Side-chain substitutions in a minibinder against a Streptomyces CdiI protein

The target is a CdiI immunity protein domain-containing protein from Streptomyces.

Target sequence: MREQIISAVQALSDPDHQRRVWIERQYPHPGYFDDLTMNIHILYDDTAVLDDPSAAIGTTLRDASEARTIQCLADRLDEILDALEPEADEAAYLGHPLWPGVVEAAAQAHAALTR

Starting binder sequence: SRAAEANEAAIRALELLVEFSDEQRERASELLDEAAGHSPEDSSPAETLAVYGRLASGFIEFKAYYRSRGEEISPEIARNIRRFLRLYHRLKRQ

Computed backbone of the complex, before any changes:
């Protein structure tokens, strides 16, 4: 669970990865797959860490510092998910004015999770 | 309603996956039966989210399965999967 959270947060923090993999479909090897939808699913469904980050302290999160960074990421994701139509693709997200805030929040969360 | 729209998108994606799939047809048919048998109007929000959570996991598995084989699902399937997942996540946040 924690490794899945770190992987998803890392992908959200990395615009070069997002462009190369999600947009240009430059995968490092056969069988590799990643896109925005997969990472949202990991964070909202597989781990559920975005639902209530403070409730994850002691299981998938170590402390309140990690939970605060995850909460900030959740807030930034909620804003852009509400701003775009359900059918919107990755290009619409990456080009949206709210996306840099998601990237920054993910970077702060990744730094906290990997310290 | 968002619940009804989400269910409609899931049914459409699964109908197309049943036609698209050979090795995954039975799995797609199982999920289609679950989606088609679900009535958001007659279900609690918790029951609906449980059904949609299983559908969401199934769609991620299908995407990974076809990608691992070097196959791409059609743009229409992909669009309906995106529509379902985004509507489902909006419902989950309520």
């Amino acid at each position: 669970m924690r490794e899945q959270i770190i992987s998803a947060v890392q992908a959200l923090s990395d615009p070069d990865h997002q462009r190369r993999v999600w947009i240009e479909r430059q995968y490092p090897h056969p069988g590799y797959f990643d896109d925005l939808t997969m990472n949202i699913h990991i964070l909202y469904d597989d781990t559920a860490v975005l639902d209530d980050p403070s409730a994850a302290i002691g299981t998938t999160l170590r402390d309140a510092s990690e939970a605060r960074t995850i909460q900030c990421l959740a807030d930034r994701l909620d804003e852009i998910l509400d701003a775009l139509e359900p059918e919107a693709d990755e290009a619409a997200y990456l080009g949206h004015p709210l996306w840099p805030g998601v990237v920054e929040a993910a970077a702060q969360a990744h730094a906290a999770l990997t310290r | 309603s968002r619940a009804a729209e989400a269910n409609e998108a899931a049914i459409r994606a699964l109908e197309l996956l049943v036609e698209f799939s050979d090795e995954q047809r039975e799995r797609a048919s199982e999920l289609l039966d679950e989606a088609a048998g679900h009535s958001p109007e007659d279900s609690s929000p918790a029951e609906t989210l449980a059904v949609y959570g299983r559908l969401a996991s199934g769609f991620i598995e299908f995407k990974a399965y076809y990608r691992s084989r070097g196959e791409e699902i059609s743009p229409e399937i992909a669009r309906n999967i995106r529509r379902f997942l985004r509507l489902y996540h909006r419902l989950k946040r309520q």

All structures and outcomes here are computed rather than measured, so real binding may differ.

Trial 1. With asparagine in place of Ala56, does the binder become less sticky toward the target?

Prediction: Yes, less sticky. Ala56, on the binder's third helix, only grazes the target's His41, and with asparagine there the binder has no reliably modelled placement. A larger polar group may fit poorly, but there are no contacts to confirm it. The starting design remains the reference, meaning the best design so far, on which each trial is built and against which it is judged.

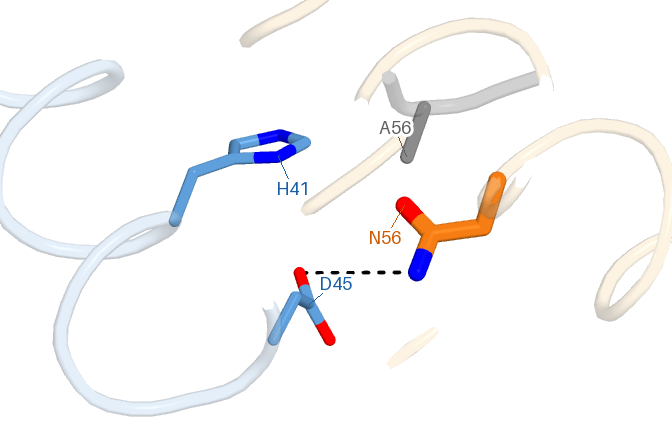
Asparagine in place of Ala56 near the target's His41 and Asp45, with the old side chain gray, the new one orange and target residues blue. Only one of the repeated predictions is pictured each time, with dashes for its possible hydrogen bonds; some don't hold up in repeat predictions, and the text doesn't count them.

Trial 2. How would binding shift if the binder took on glycine in place of Arg67?

Prediction: It would probably strengthen greatly. Arg67, on the third helix, rests against the target's Phe33, whereas glycine only brushes the target's Tyr27, Tyr32 and Phe33. The binder's Leu85 also loses contact with the target's Thr37. These contacts do not explain the gain, though the long arginine may have crowded the target's loop. Gly67 is carried forward in the new reference.

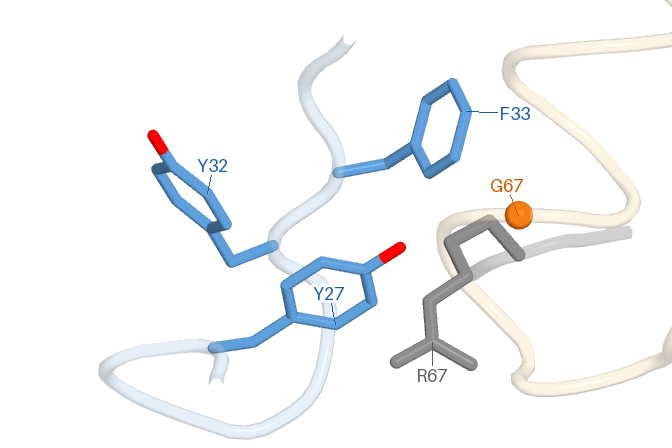
Glycine in place of Arg67, with the target's Tyr27, Tyr32 and Phe33.

Trial 3. If a variant with glycine in place of Ile60 were made, would it lose grip on the target?

Prediction: Yes, its grip would loosen sharply. Ile60, on the third helix, lies against the target's Met38 and His41, while glycine holds no lasting contact. The salt bridge from the binder's Arg83 to the target's Glu87 also goes. Removing this hydrophobic side chain probably leaves a gap that unsettles the wider interface.

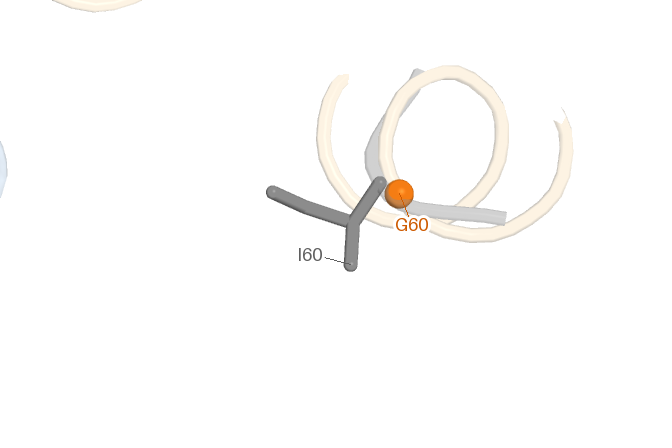
Glycine in place of Ile60, with the old binder laid onto the new pose and no target residue close enough to draw.

Trial 4. With tyrosine in place of His89, does the binder become less sticky?

Prediction: No, it becomes stickier. His89, on the fourth helix, hydrogen bonds to the target's Asp45. Tyrosine instead nestles against the target's Ile40, His41 and Tyr44 and hydrogen bonds to His41. The larger ring seems to cover this target helix well enough to outweigh losses elsewhere, including the salt bridge from the binder's Lys92 to the target's Asp45. Tyr89 joins the reference.

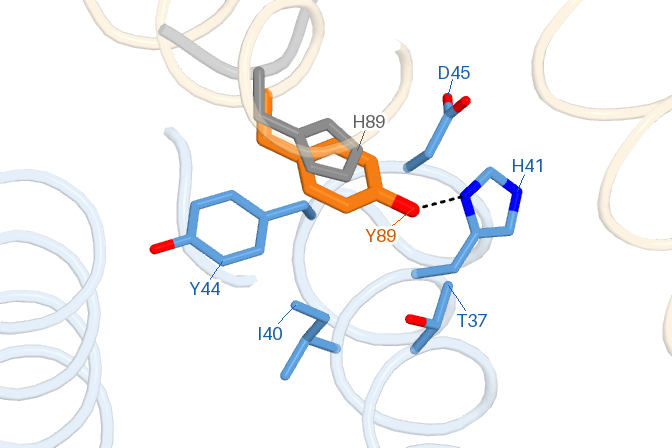
Tyrosine in place of His89, with the target's Ile40, His41, Tyr44 and Asp45.

Trial 5. How would binding shift with phenylalanine in place of Ser21 and histidine in place of Ile60?

Prediction: It would likely weaken. Position 21, in a binder loop, has no persistent target contact either way. His60 keeps the contacts with the target's Met38 and His41 and adds a hydrogen bond to its Thr37 backbone. A polar ring may suit this patch less than isoleucine does, but neither substitution can be blamed alone. Both are dropped.

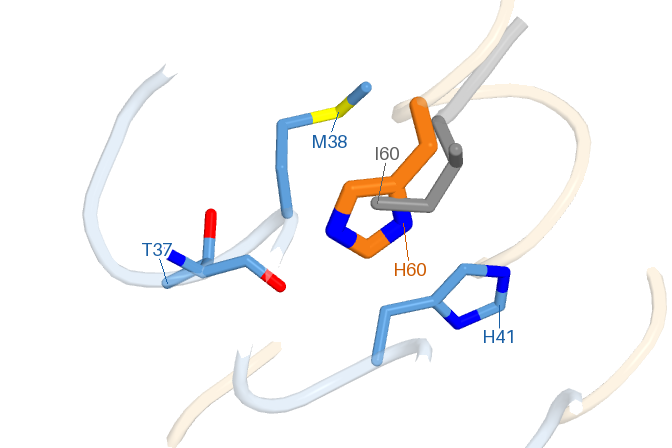
Histidine in place of Ile60, with the target's Thr37, Met38 and His41.

Trial 6. Would a variant with asparagine in place of Ile60 lose grip on the target?

Prediction: Yes, its grip would loosen. Asparagine still reaches the target's Met38 and His41, although the binder's Arg86 loses a hydrogen bond to the target's Thr37. Touching the same residues appears not to be enough: an amide is costly to take out of water and is probably a poorer partner for methionine.

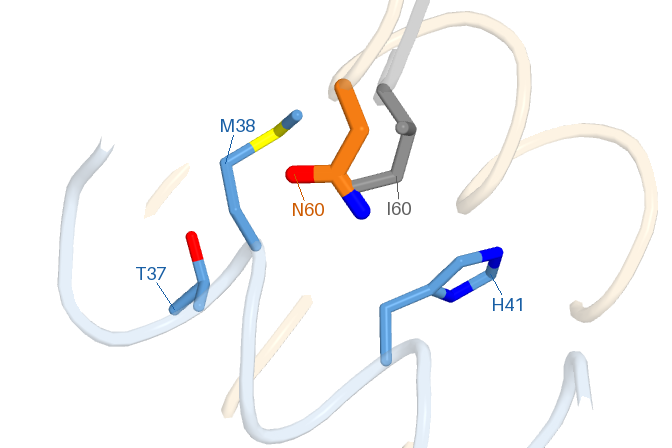
Asparagine in place of Ile60, with the target's Thr37, Met38 and His41.

Trial 7. With lysine in place of Leu87, does the binder become less sticky?

Prediction: No, about equally sticky. Both side chains lean from the fourth helix onto Pro86 in a target loop. The hydrocarbon stretch of lysine can plausibly stand in for leucine while its charged tip stays in water. The reference keeps Leu87.

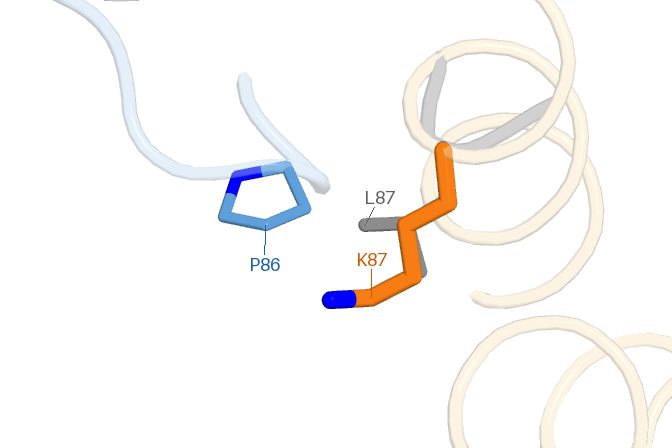
Lysine in place of Leu87, with the target's Pro86.

Trial 8. How would binding shift if the binder took on arginine in place of Lys63?

Prediction: It would probably not shift much. Lys63, on the third helix, forms a salt bridge with the target's Asp35 and touches its Thr37 and Met38. Arginine retains all but the Met38 contact, which suggests that either long, positive side chain serves. The reference keeps Lys63.

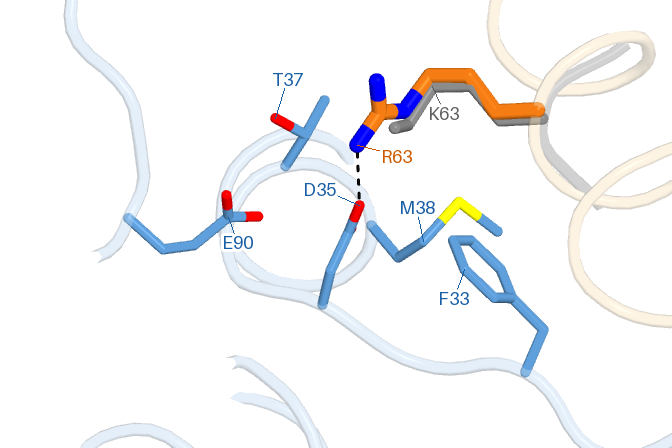
Arginine in place of Lys63, with the target's Phe33, Asp35, Thr37 and Met38.

Trial 9. If a variant with leucine in place of Ile60 were made, would it lose grip?

Prediction: No, its grip stays about the same. Leucine meets the target's Met38 and His41 just as isoleucine does. Set beside the glycine, asparagine and histidine variants, this suggests that hydrophobic bulk matters here more than exact branching. Ile60 stays.

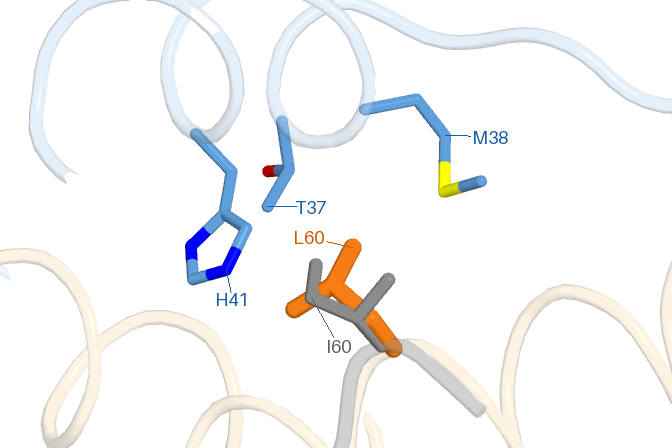
Leucine in place of Ile60, with the target's Thr37, Met38 and His41.

Trial 10. With valine in place of Tyr89, does the binder become less sticky?

Prediction: Yes, less sticky. Valine still touches the target's Tyr44 but gives up its Ile40 and His41, along with the hydrogen bond to His41. It is probably too short to span the surface the ring covers, and it has no hydroxyl to offer. Tyr89 stays.

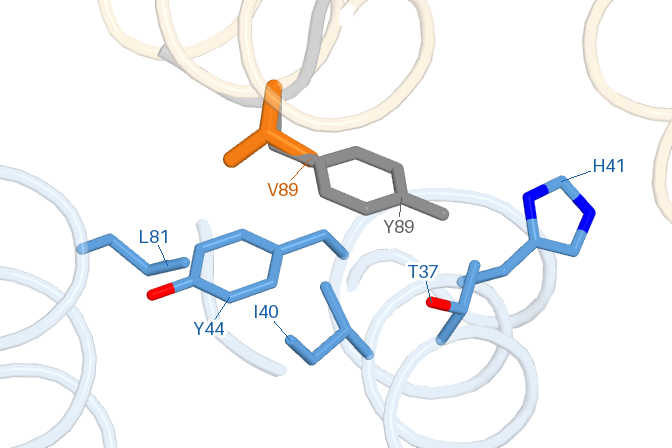
Valine in place of Tyr89, with the target's Ile40, His41 and Tyr44.

Trial 11. How would binding shift with proline in place of Arg82?

Prediction: It would likely weaken greatly. Arg82, on the fourth helix, runs along the target's loop from Glu87 to Asp89 and hydrogen bonds to the backbone of Glu87 and Ala88. Proline merely skims the target's Pro86, and the binder's Arg79 also lets go of that loop. Besides removing these bonds, proline may distort the helix. Arg82 stays.

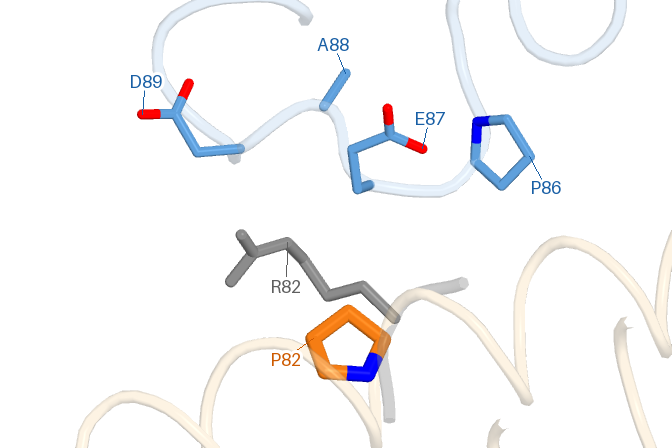
Proline in place of Arg82, with the target's Pro86, Glu87, Ala88 and Asp89.

Trial 12. Would a variant with leucine in place of Arg83 lose grip on the target?

Prediction: Yes, its grip would loosen. Arg83, on the fourth helix, sits against the target's Pro86 and Glu87 and forms a salt bridge with the latter. Leucine keeps only the Pro86 contact. The lost charge pairing is a likely cause, though neighboring contacts also rearrange. Arg83 stays.

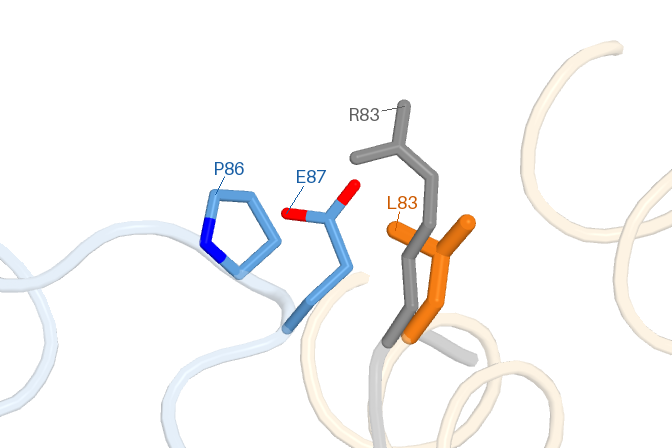
Leucine in place of Arg83, with the target's Pro86 and Glu87.

Trial 13. With arginine in place of Ala36 and methionine in place of Arg86, does the binder become less sticky?

Prediction: No, it becomes stickier. Position 36, on the binder's second helix, makes no lasting target contact before or after. On the fourth helix, Arg86 hydrogen bonds to the target's Thr37 and Tyr93 and touches its Ile40 and Pro86. Methionine gives up those bonds and settles among the target's Leu36, Ile40, Leu81, Pro86 and Tyr93. This largely nonpolar pocket plausibly prefers an uncharged occupant, although neither substitution is tested alone. Both enter the reference.

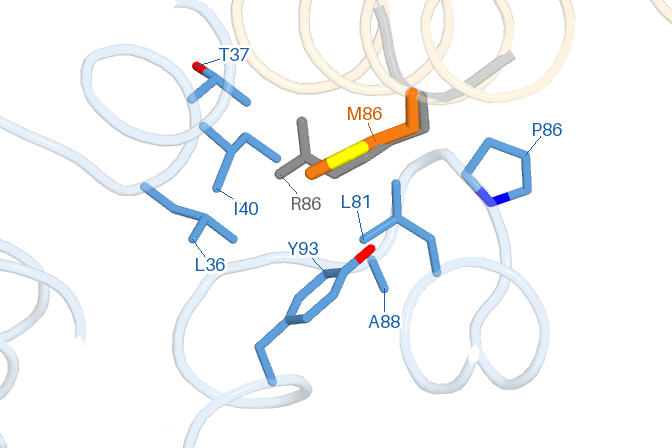
Methionine in place of Arg86, with the target's Leu36, Ile40, Leu81, Pro86 and Tyr93.

Trial 14. How would binding shift with histidine in place of Ala56 and methionine in place of Ala64?

Prediction: It would likely weaken greatly. Both alanines, on the third helix, have only glancing contact with the target. His56 adds hydrogen bonds to the target's His41 and Asp45, and Met64 meets its Phe33. However, the binder's Tyr89 loses its hydrogen bond to the target's His41, and the binder's Tyr88 no longer rests against the target's Asp45. The added bulk may displace better contacts, but the share of each substitution is unknown. Both alanines stay.

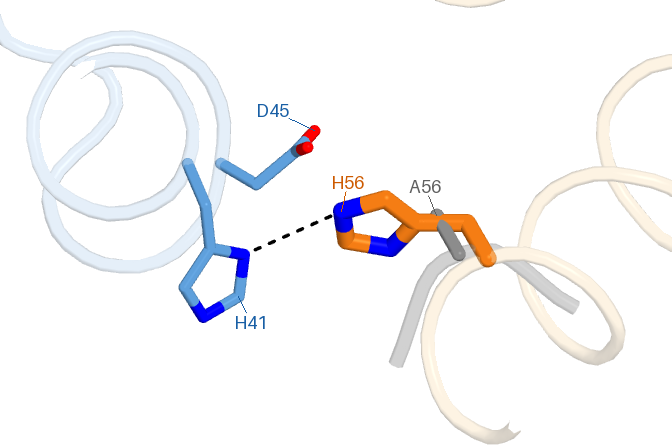
Histidine in place of Ala56, with the target's His41 and Asp45.

Trial 15. If a variant with threonine in place of Ser68 were made, would it lose grip?

Prediction: No, its grip stays about the same. Either residue on the third helix touches Gly31 in a target loop, so the extra methyl group appears to be tolerated without adding much. The reference keeps Ser68.

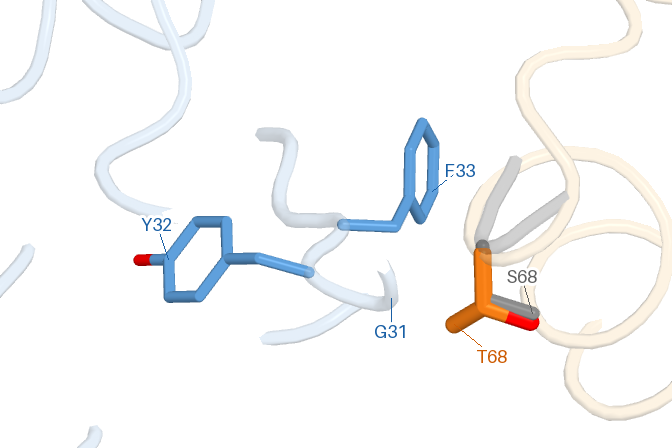
Threonine in place of Ser68, with the target's Gly31, Tyr32 and Phe33.

Trial 16. With phenylalanine in place of Lys63, does the binder become less sticky?

Prediction: Yes, less sticky. In this reference, Lys63 forms a salt bridge with the target's Asp35, hydrogen bonds to its Thr37 and lies against its Phe33 and Met38. Phenylalanine touches only Thr37, and the binder's Met86 loses part of its pocket contact. Since arginine is tolerated here, the missing positive charge probably matters. Lys63 stays.

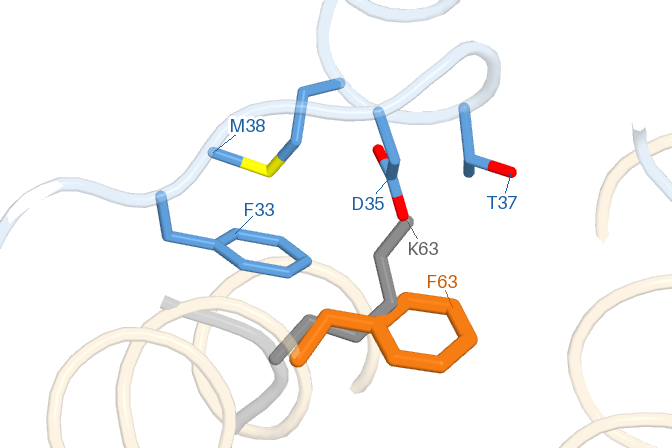
Phenylalanine in place of Lys63, with the target's Phe33, Asp35, Thr37 and Met38.

The best design overall is the reference from trial 13, which is predicted to bind far better than the start and has a confidently modelled interface. It carries arginine in place of Ala36, glycine in place of Arg67, methionine in place of Arg86 and tyrosine in place of His89.

Final binder sequence: SRAAEANEAAIRALELLVEFSDEQRERASELLDEARGHSPEDSSPAETLAVYGRLASGFIEFKAYYGSRGEEISPEIARNIRRFLMLYYRLKRQ

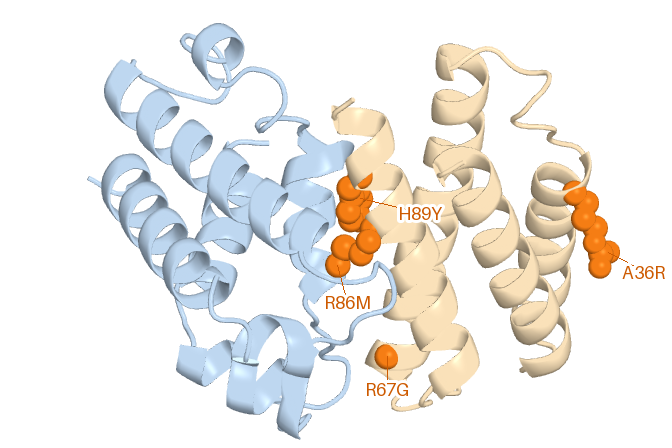
The whole final complex, with the target pale blue, the binder pale orange and the side chains that differ from the start as orange spheres.

The predictions favor an interface carried by the binder's third and fourth helices. On the third, they favor isoleucine or leucine at position 60 against the target's Met38 and His41, lysine or arginine at 63 for the target's Asp35, and glycine over arginine at 67. On the fourth, they favor arginines at 82 and 83 along the target's loop around Glu87, and tyrosine at 89 across the target's Ile40, His41 and Tyr44. Methionine at binder position 86 appears to suit the nonpolar pocket, though that evidence comes from a paired substitution. Binder positions 87 and 68 tolerate lysine and threonine, respectively.

The predictions argue against giving the binder glycine or a polar residue at 60, phenylalanine at 63, proline at 82, leucine at 83 or valine at 89. They also favor keeping position 56 small, and perhaps 64, even where a larger side chain would add contacts.